Client: The target is a MIP18 family-like domain-containing protein from the Patescibacteria group.

Target sequence: MIMVTRAQIENVLKEIPDPEIGVSLWDLGLIYNIGIDKKGNVEILMTLTTVGCPLFEQIADPIRQEVGKLKGVNKVDIALTFEPPWTVDRMSQTAKAQLGFS

Starting binder: SNEAEIEYFFKTFLDLIRELRRRGGRNGEGFTEREIREMIEELERINPRMARIFRNIFRRVMRRRR

Co-folded model of the target and the binder:
Amino acid sequence: MIMVTRAQIENVLKEIPDPEIGVSLWDLGLIYNIGIDKKGNVEILMTLTTVGCPLFEQIADPIRQEVGKLKGVNKVDIALTFEPPWTVDRMSQTAKAQLGFS
Amino acid sequence: SNEAEIEYFFKTFLDLIRELRRRGGRNGEGFTEREIREMIEELERINPRMARIFRNIFRRVMRRRR
């Protein structure tokens, strides 16, 4: 039985860049939660840096594609939330350095 | 504080870049472009490194709008 792990999904998300910024979705702190069930259904709860961003589909499509390639993944559902609102504090130290916050 | 001001610049920059891409083509882009340039110039005095990073992002976006 092949089961996808949270770590495998996290590693994929660390390689998918935000199309404008070029920093990964993971390092920007856009991923709020990852759920995996016994059948390999993956649910990703995520946000965007601002509420008015029309780019959700441009961000979600690569997630579905790349996470869906992992062995043990049956399907990938992506839910968008703005609660809690995203803040700069959610960014990794790496992202902050890449964007000049330090 | 500088942190709050820097967060404001980052969020404002992202909003303007995304607006610039949404507007694509001929109409309205001059105002948004000017706003981005002016914000980067102001940021240069406060955080030259971030200003350089924003300028690189801006140039990349402008090249893709053919």

Consultant: Every structure and effect I describe comes from computational prediction, not measurement.

Client: Binder Glu7 rests on the target's Val88, and binder Ile17 on its Glu20. Predict the outcome of E7W/I17Q on complex formation.

Consultant: It is predicted to be disfavoured, and no reliable pose emerges. Tryptophan may be too bulky there, but either mutation could be responsible.

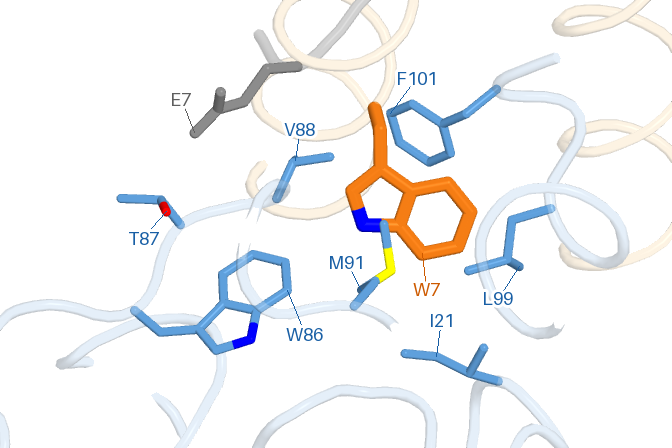
E7W near target Trp86 and Val88, with old side chains gray, new ones orange and target residues blue. Throughout, dashed lines are the polar contacts of just the one model drawn; some don't hold up in repeat predictions, and the text doesn't count them.

Client: Binder Arg21 forms a salt bridge with target Glu20. Is binding predicted to be better with R21H?

Consultant: Yes, much better, so this becomes the running best. His21 hydrogen-bonds to Glu20 and packs against both it and target Pro54. The compact ring probably suits that loop surface, though contacts also change elsewhere.

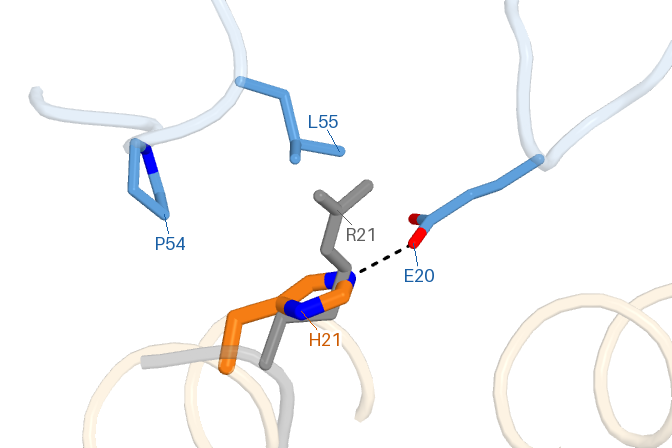
R21H with target Glu20, Pro54 and Leu55.

Client: Binder Arg18 touches target Thr50 and hydrogen-bonds to Val51's backbone, while binder Met50 lies on target Gly100 and Phe101. How does R18L/M50S affect recognition?

Consultant: Predicted recognition suffers badly. The pose shifts, with Leu18 meeting target Leu55 and Ser50 bonding to the backbone of target Leu99 and Gly100. Losing methionine's cover over Phe101 may matter, but the mutations can't be separated.

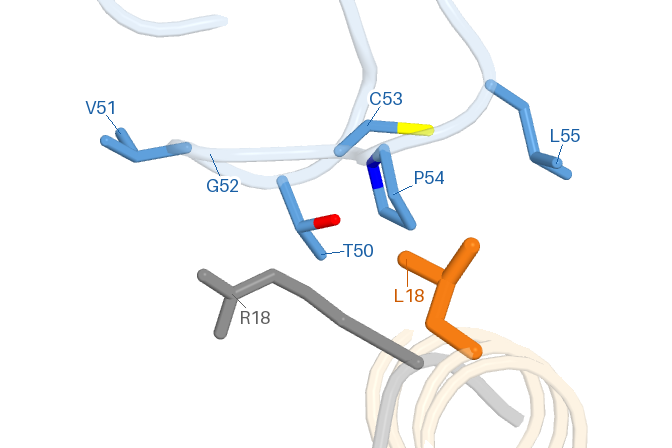
R18L with target Thr50, Val51 and Leu55.

Client: Binder Glu7 touches target Val88, and binder Val61 target Glu20. Binder Phe10 nestles among the target's Trp86, Val88, Met91, Leu99 and Phe101. Does E7R/F10L/V61I enhance predicted affinity?

Consultant: No, it is greatly diminished, with no credible complex modelled. Leucine may underfill that hydrophobic pocket, though the other mutations could contribute.

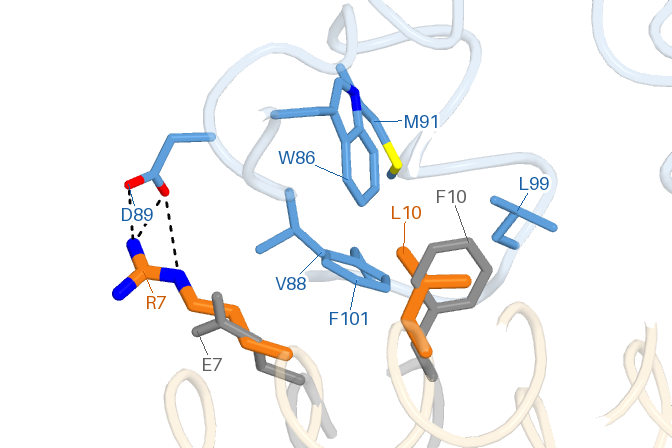
F10L and E7R with target Trp86, Val88, Asp89 and Phe101.

Client: Besides Phe10 in its pocket, the binder has Ile6 on target Phe101 and Ile17 grazing target Glu20. What does I6V/F10Y/I17K do to complex formation?

Consultant: It is predicted to be strongly disfavoured, and the placement is uncertain. Burying tyrosine's hydroxyl among greasy side chains could be costly, but that is only one candidate.

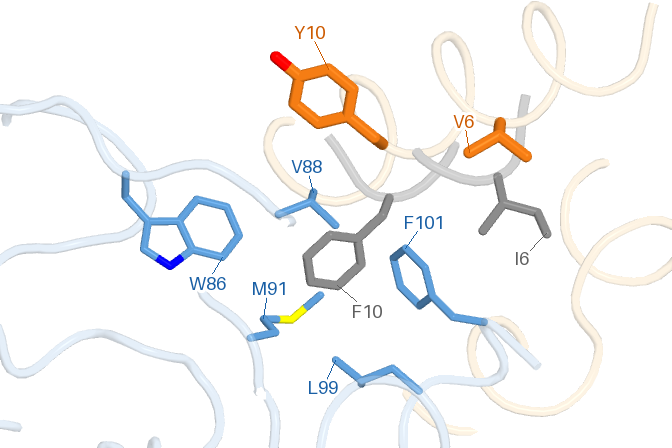
F10Y and I6V with target Trp86, Leu99 and Phe101.

Client: Binder Ile17 only brushes target Glu20. Is predicted binding better with I17R alone?

Consultant: No, far worse, with no dependable pose. Arginine beside a glutamate looks attractive, and the contacts don't explain the loss.

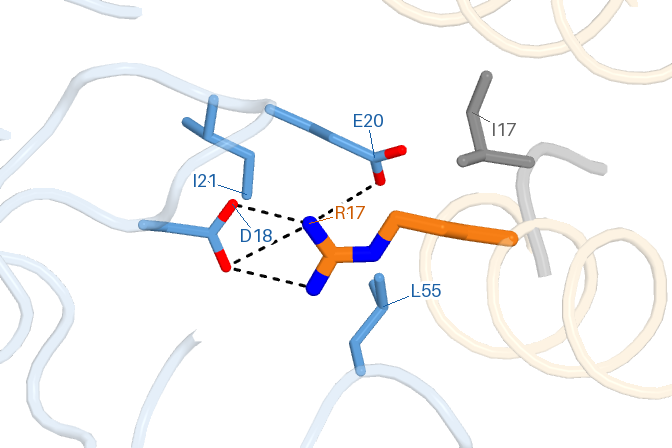
I17R with target Asp18, Glu20 and Ile21.

Client: Binder Ile53 packs against target Leu99, binder Thr32 has no steady contact, and Ile17 still brushes target Glu20. Help me understand how I17R/T32V/I53S affects recognition.

Consultant: Predicted recognition improves, and all three mutations enter the running best. Arg17 forms a salt bridge with Glu20 and a hydrogen bond with target Thr49. Ser53 keeps the Leu99 contact and bonds to target Gln98's backbone, while Val32 stays off the interface. Since I17R alone fares badly, context matters: perhaps the smaller serine lets the binder settle where arginine fits.

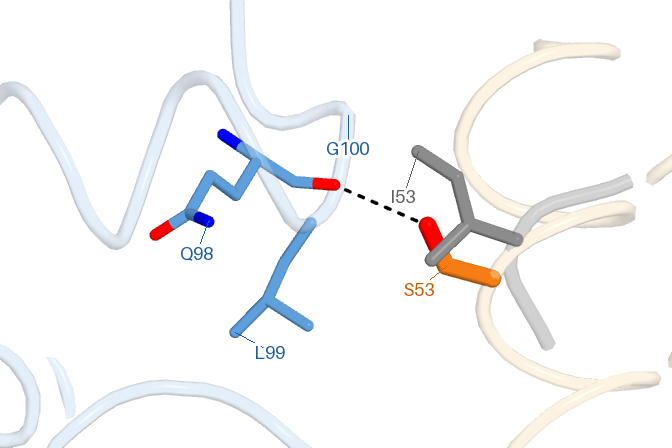
I53S with target Gln98, Leu99 and Gly100.

Client: Binder Glu7 sits on target Val88 near Asp89, and binder Arg49 skims target Gly100 and Ser102. Binder Arg60 hydrogen-bonds to the backbone of target Glu20 and Ile21. Does E7D/R49Q/R60A raise predicted affinity?

Consultant: No, it is diminished. Asp7 hardly reaches Val88, Gln49 bonds to target Ala97's backbone, and Ala60 merely touches Glu20. The lost Arg60 hydrogen bonds are a plausible cause, though not an isolated one.

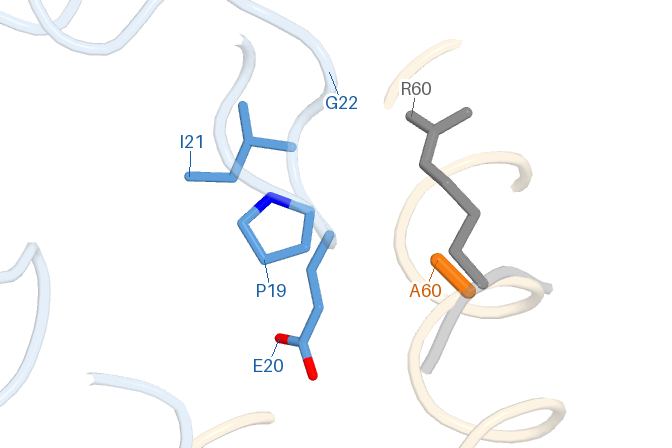
R60A with target Glu20 and Ile21.

Client: Binder Phe10 contacts target Trp86, Val88, Leu99 and Phe101, while binder His21 bonds to target Glu20 and touches Pro54. Predict complex formation with F10W/H21T.

Consultant: It is predicted to be heavily disfavoured. Trp10 gains target Met91 but loses Trp86, and Thr21 keeps Pro54 without the Glu20 bond. Either a poorer pocket fit or that missing bond could account for it.

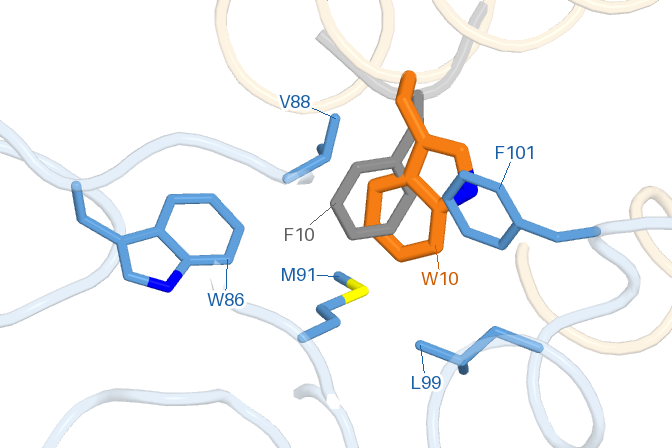
F10W with target Trp86, Met91 and Phe101.

Client: With binder Phe10 in that same pocket, is binding expected to be better after F10N?

Consultant: No, much worse, and the model finds no convincing arrangement. This single mutation shows that the position matters, probably because a small polar amide cannot replace a buried aromatic ring.

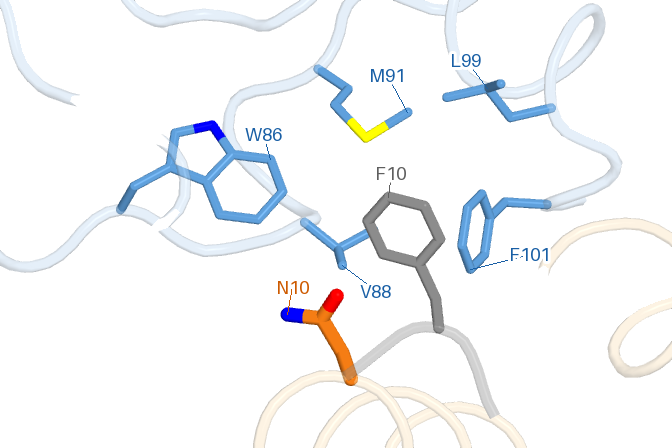
F10N with target Trp86, Leu99 and Phe101.

Client: Binder Arg17 engages target Glu20 and Thr49, and binder Arg18 leans on target Thr50. What does R17I/R18Y mean for recognition?

Consultant: Recognition is predicted to suffer. Ile17 only packs on Glu20, and Tyr18 lies against target Cys53, Pro54 and Leu55. That new packing apparently doesn't repay the lost salt bridge and hydrogen bond, or tyrosine itself fits poorly.

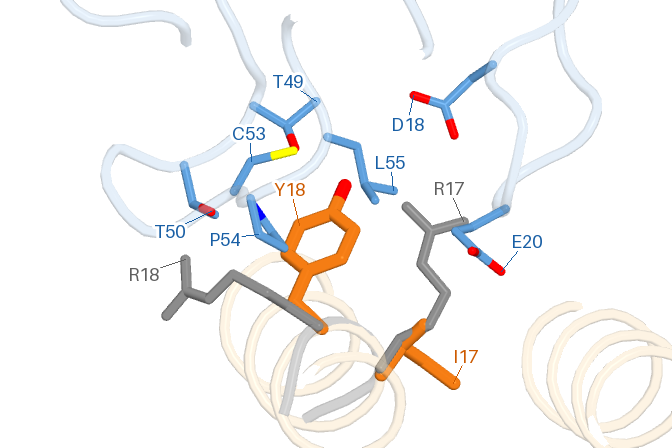
R18Y and R17I with target Glu20, Thr49, Thr50 and Pro54.

Client: Binder Ile6 touches target Phe101, and binder Asp15 has no lasting contact. Does I6E/D15E show enhanced predicted affinity?

Consultant: Yes, enhanced, giving a new running best. Glu6 retains the Phe101 contact and hydrogen-bonds to target Ser102's side chain and backbone. Glu15 just grazes target Thr50, and binder Ser53 gains a bond to target Leu99's backbone. The Ser102 bonds seem the likelier explanation, though both mutations arrive together.

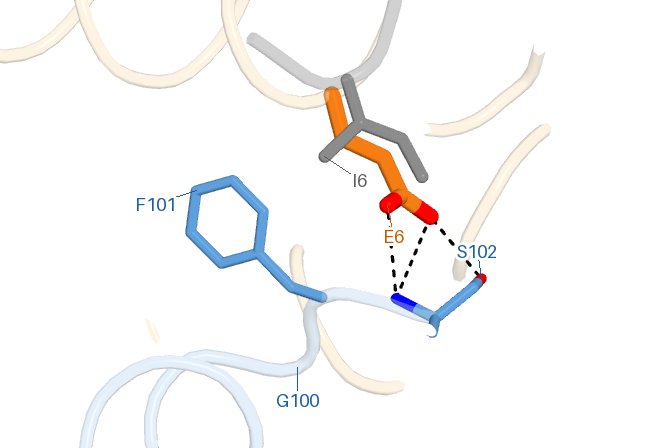
I6E with target Gly100, Phe101 and Ser102.

Client: Binder Glu6 now lies on target Phe101 and bonds to Ser102. Predict the effect of E6M on complex formation.

Consultant: It is predicted to be strongly disfavoured, with no trustworthy pose. Methionine has similar reach but no carboxylate, which suggests those bonds matter here, although earlier designs dock with isoleucine.

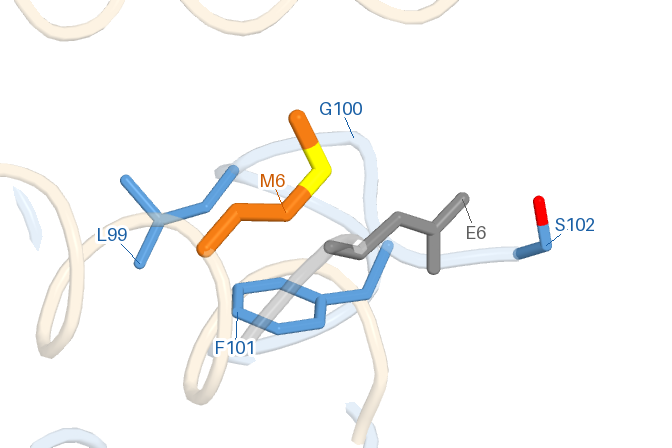
E6M with target Phe101 and Ser102.

Client: Binder Arg18 rests against target Thr50. Does R18F give better predicted binding?

Consultant: No, far worse, and the binder has no clear placement. A rigid ring may crowd this loop, consistent with the setbacks in the variants carrying leucine or tyrosine there.

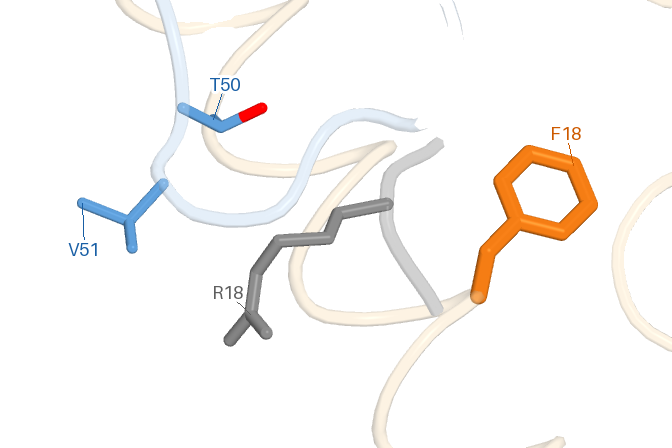
R18F with target Thr50 and Val51.

Client: Binder Glu6 bonds to target Ser102, binder Phe10 fills the hydrophobic pocket, and binder Ile57 packs on target Glu20 and Ile21. How does recognition respond to E6D/F10S/I57H?

Consultant: It suffers greatly in the prediction, leaving no reliable complex. Serine probably leaves the pocket empty, echoing F10N, but the shorter acid and the histidine may also hurt.

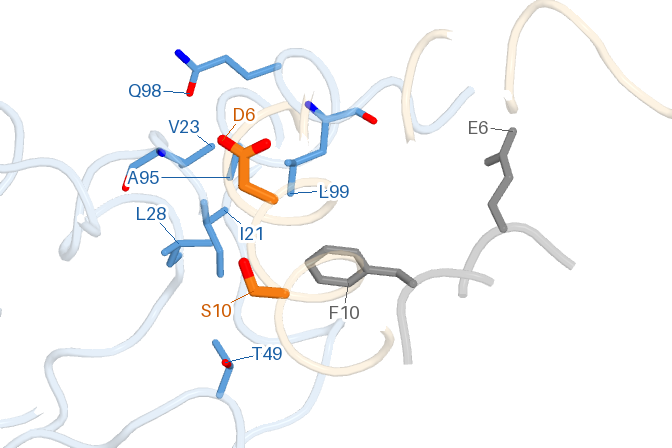
F10S and E6D with target Ile21, Thr49 and Leu99.

Client: Returning to binder Arg18 on target Thr50, does R18A enhance predicted affinity?

Consultant: No, it is comparable, so the running best stands. Ala18 still touches Thr50. Arginine's charge therefore seems dispensable, and the trouble with phenylalanine more likely reflects its shape.

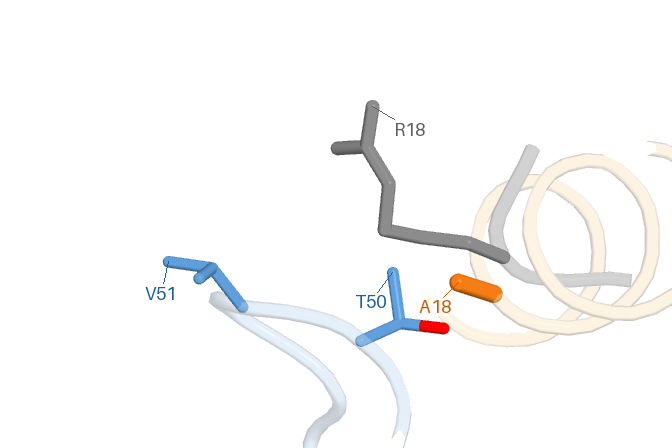
R18A with target Thr50 and Val51.

Client: Binder Val61 touches target Glu20, while binder Ile46 and Arg65 make no steady contact. Predict complex formation with I46V/V61T/R65I.

Consultant: It is predicted to be essentially unaffected, and nothing is carried forward. Thr61 adds a hydrogen bond to Glu20, and the other two stay clear of the target. Glu20 already has several partners, so another may add little.

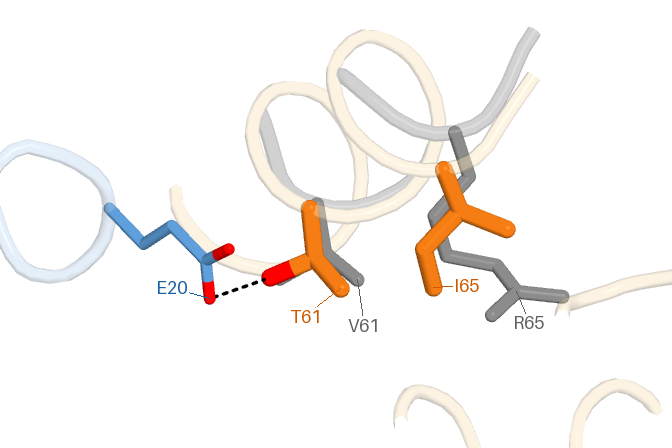
V61T and R65I, with target Glu20.

Client: Binder Glu7 packs on target Val88, close to the like-charged Asp89. Is modelled binding better with E7A?

Consultant: No, about the same, so Glu7 stays. Alanine keeps the Val88 contact and removes the charge, suggesting that any repulsion is minor.

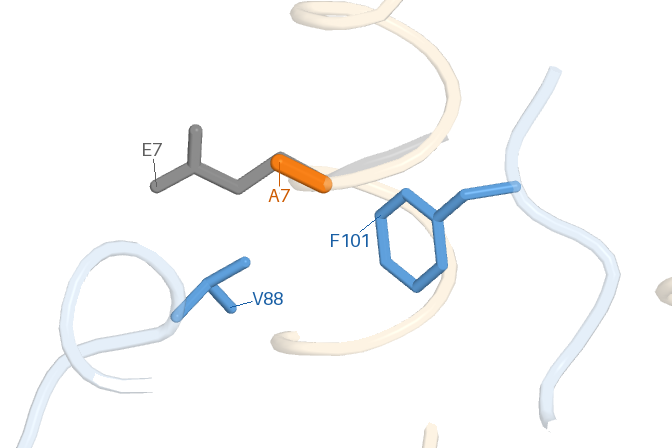
E7A with target Val88 and Phe101.

Client: Binder Arg18 contacts target Thr50, and binder Val61 target Glu20. What is the effect of R18A/V61T on recognition?

Consultant: Predicted recognition looks essentially the same, and neither mutation is kept. Ala18 touches Thr50, Thr61 bonds to Glu20, and binder His21 gains target Leu55. Both positions seem to tolerate these small side chains.

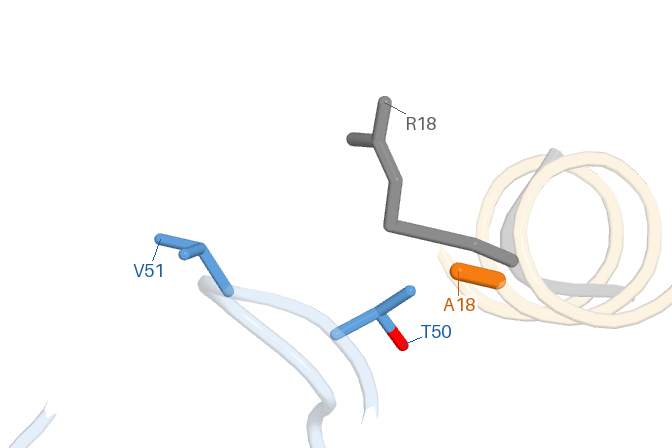
R18A with target Thr50 and Val51.

Client: Which design is best overall?

Consultant: The one carrying I6E/D15E/I17R/H21 in place of Arg21, together with T32V/I53S. It is predicted to bind far better than the starting binder, with a confidently modelled interface.

Final binder: SNEAEEEYFFKTFLELRRELHRRGGRNGEGFVEREIREMIEELERINPRMARSFRNIFRRVMRRRR

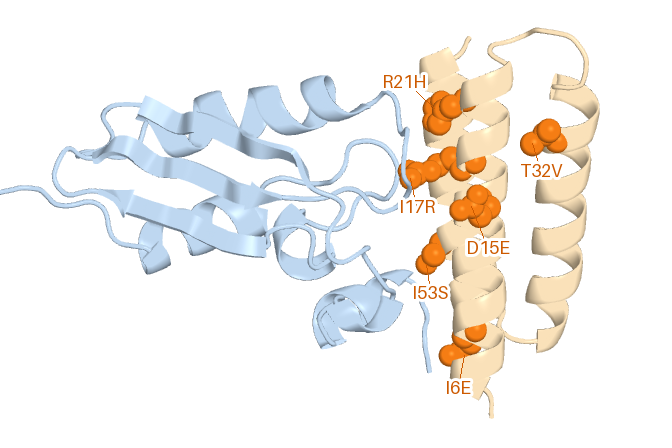
The whole final complex, with the target pale blue, the binder pale orange and side chains that differ from the start as orange spheres.

Client: What does this target want from a binder?

Consultant: The predictions favour phenylalanine at binder position 10, in the pocket formed by target Trp86, Met91, Leu99 and Phe101. Every variant replacing it does far worse, although only F10N tests it alone.

Along the target's tail, they favour side chains that combine packing with hydrogen bonding. Binder Glu6 reaches target Ser102, and binder Ser53 bonds to the backbone of target Gln98 and Leu99. Binder Asn47 and Arg49 add backbone bonds, while Met50 covers target Phe101.

Around target Glu20, they favour hydrogen-bond donors and positive charge: binder His21, Arg60 and Arg64, with Ile57 and Val61 packing alongside. His21 is the clearest single gain, whereas Arg17 appears in an improved design only together with T32V/I53S.

Binder positions 7 and 18 accept alanine, and position 61 accepts threonine, without predicted benefit. The predictions argue against a small polar residue at 10, methionine at 6, a bulky ring at 18, and judging any charge pair without its surroundings.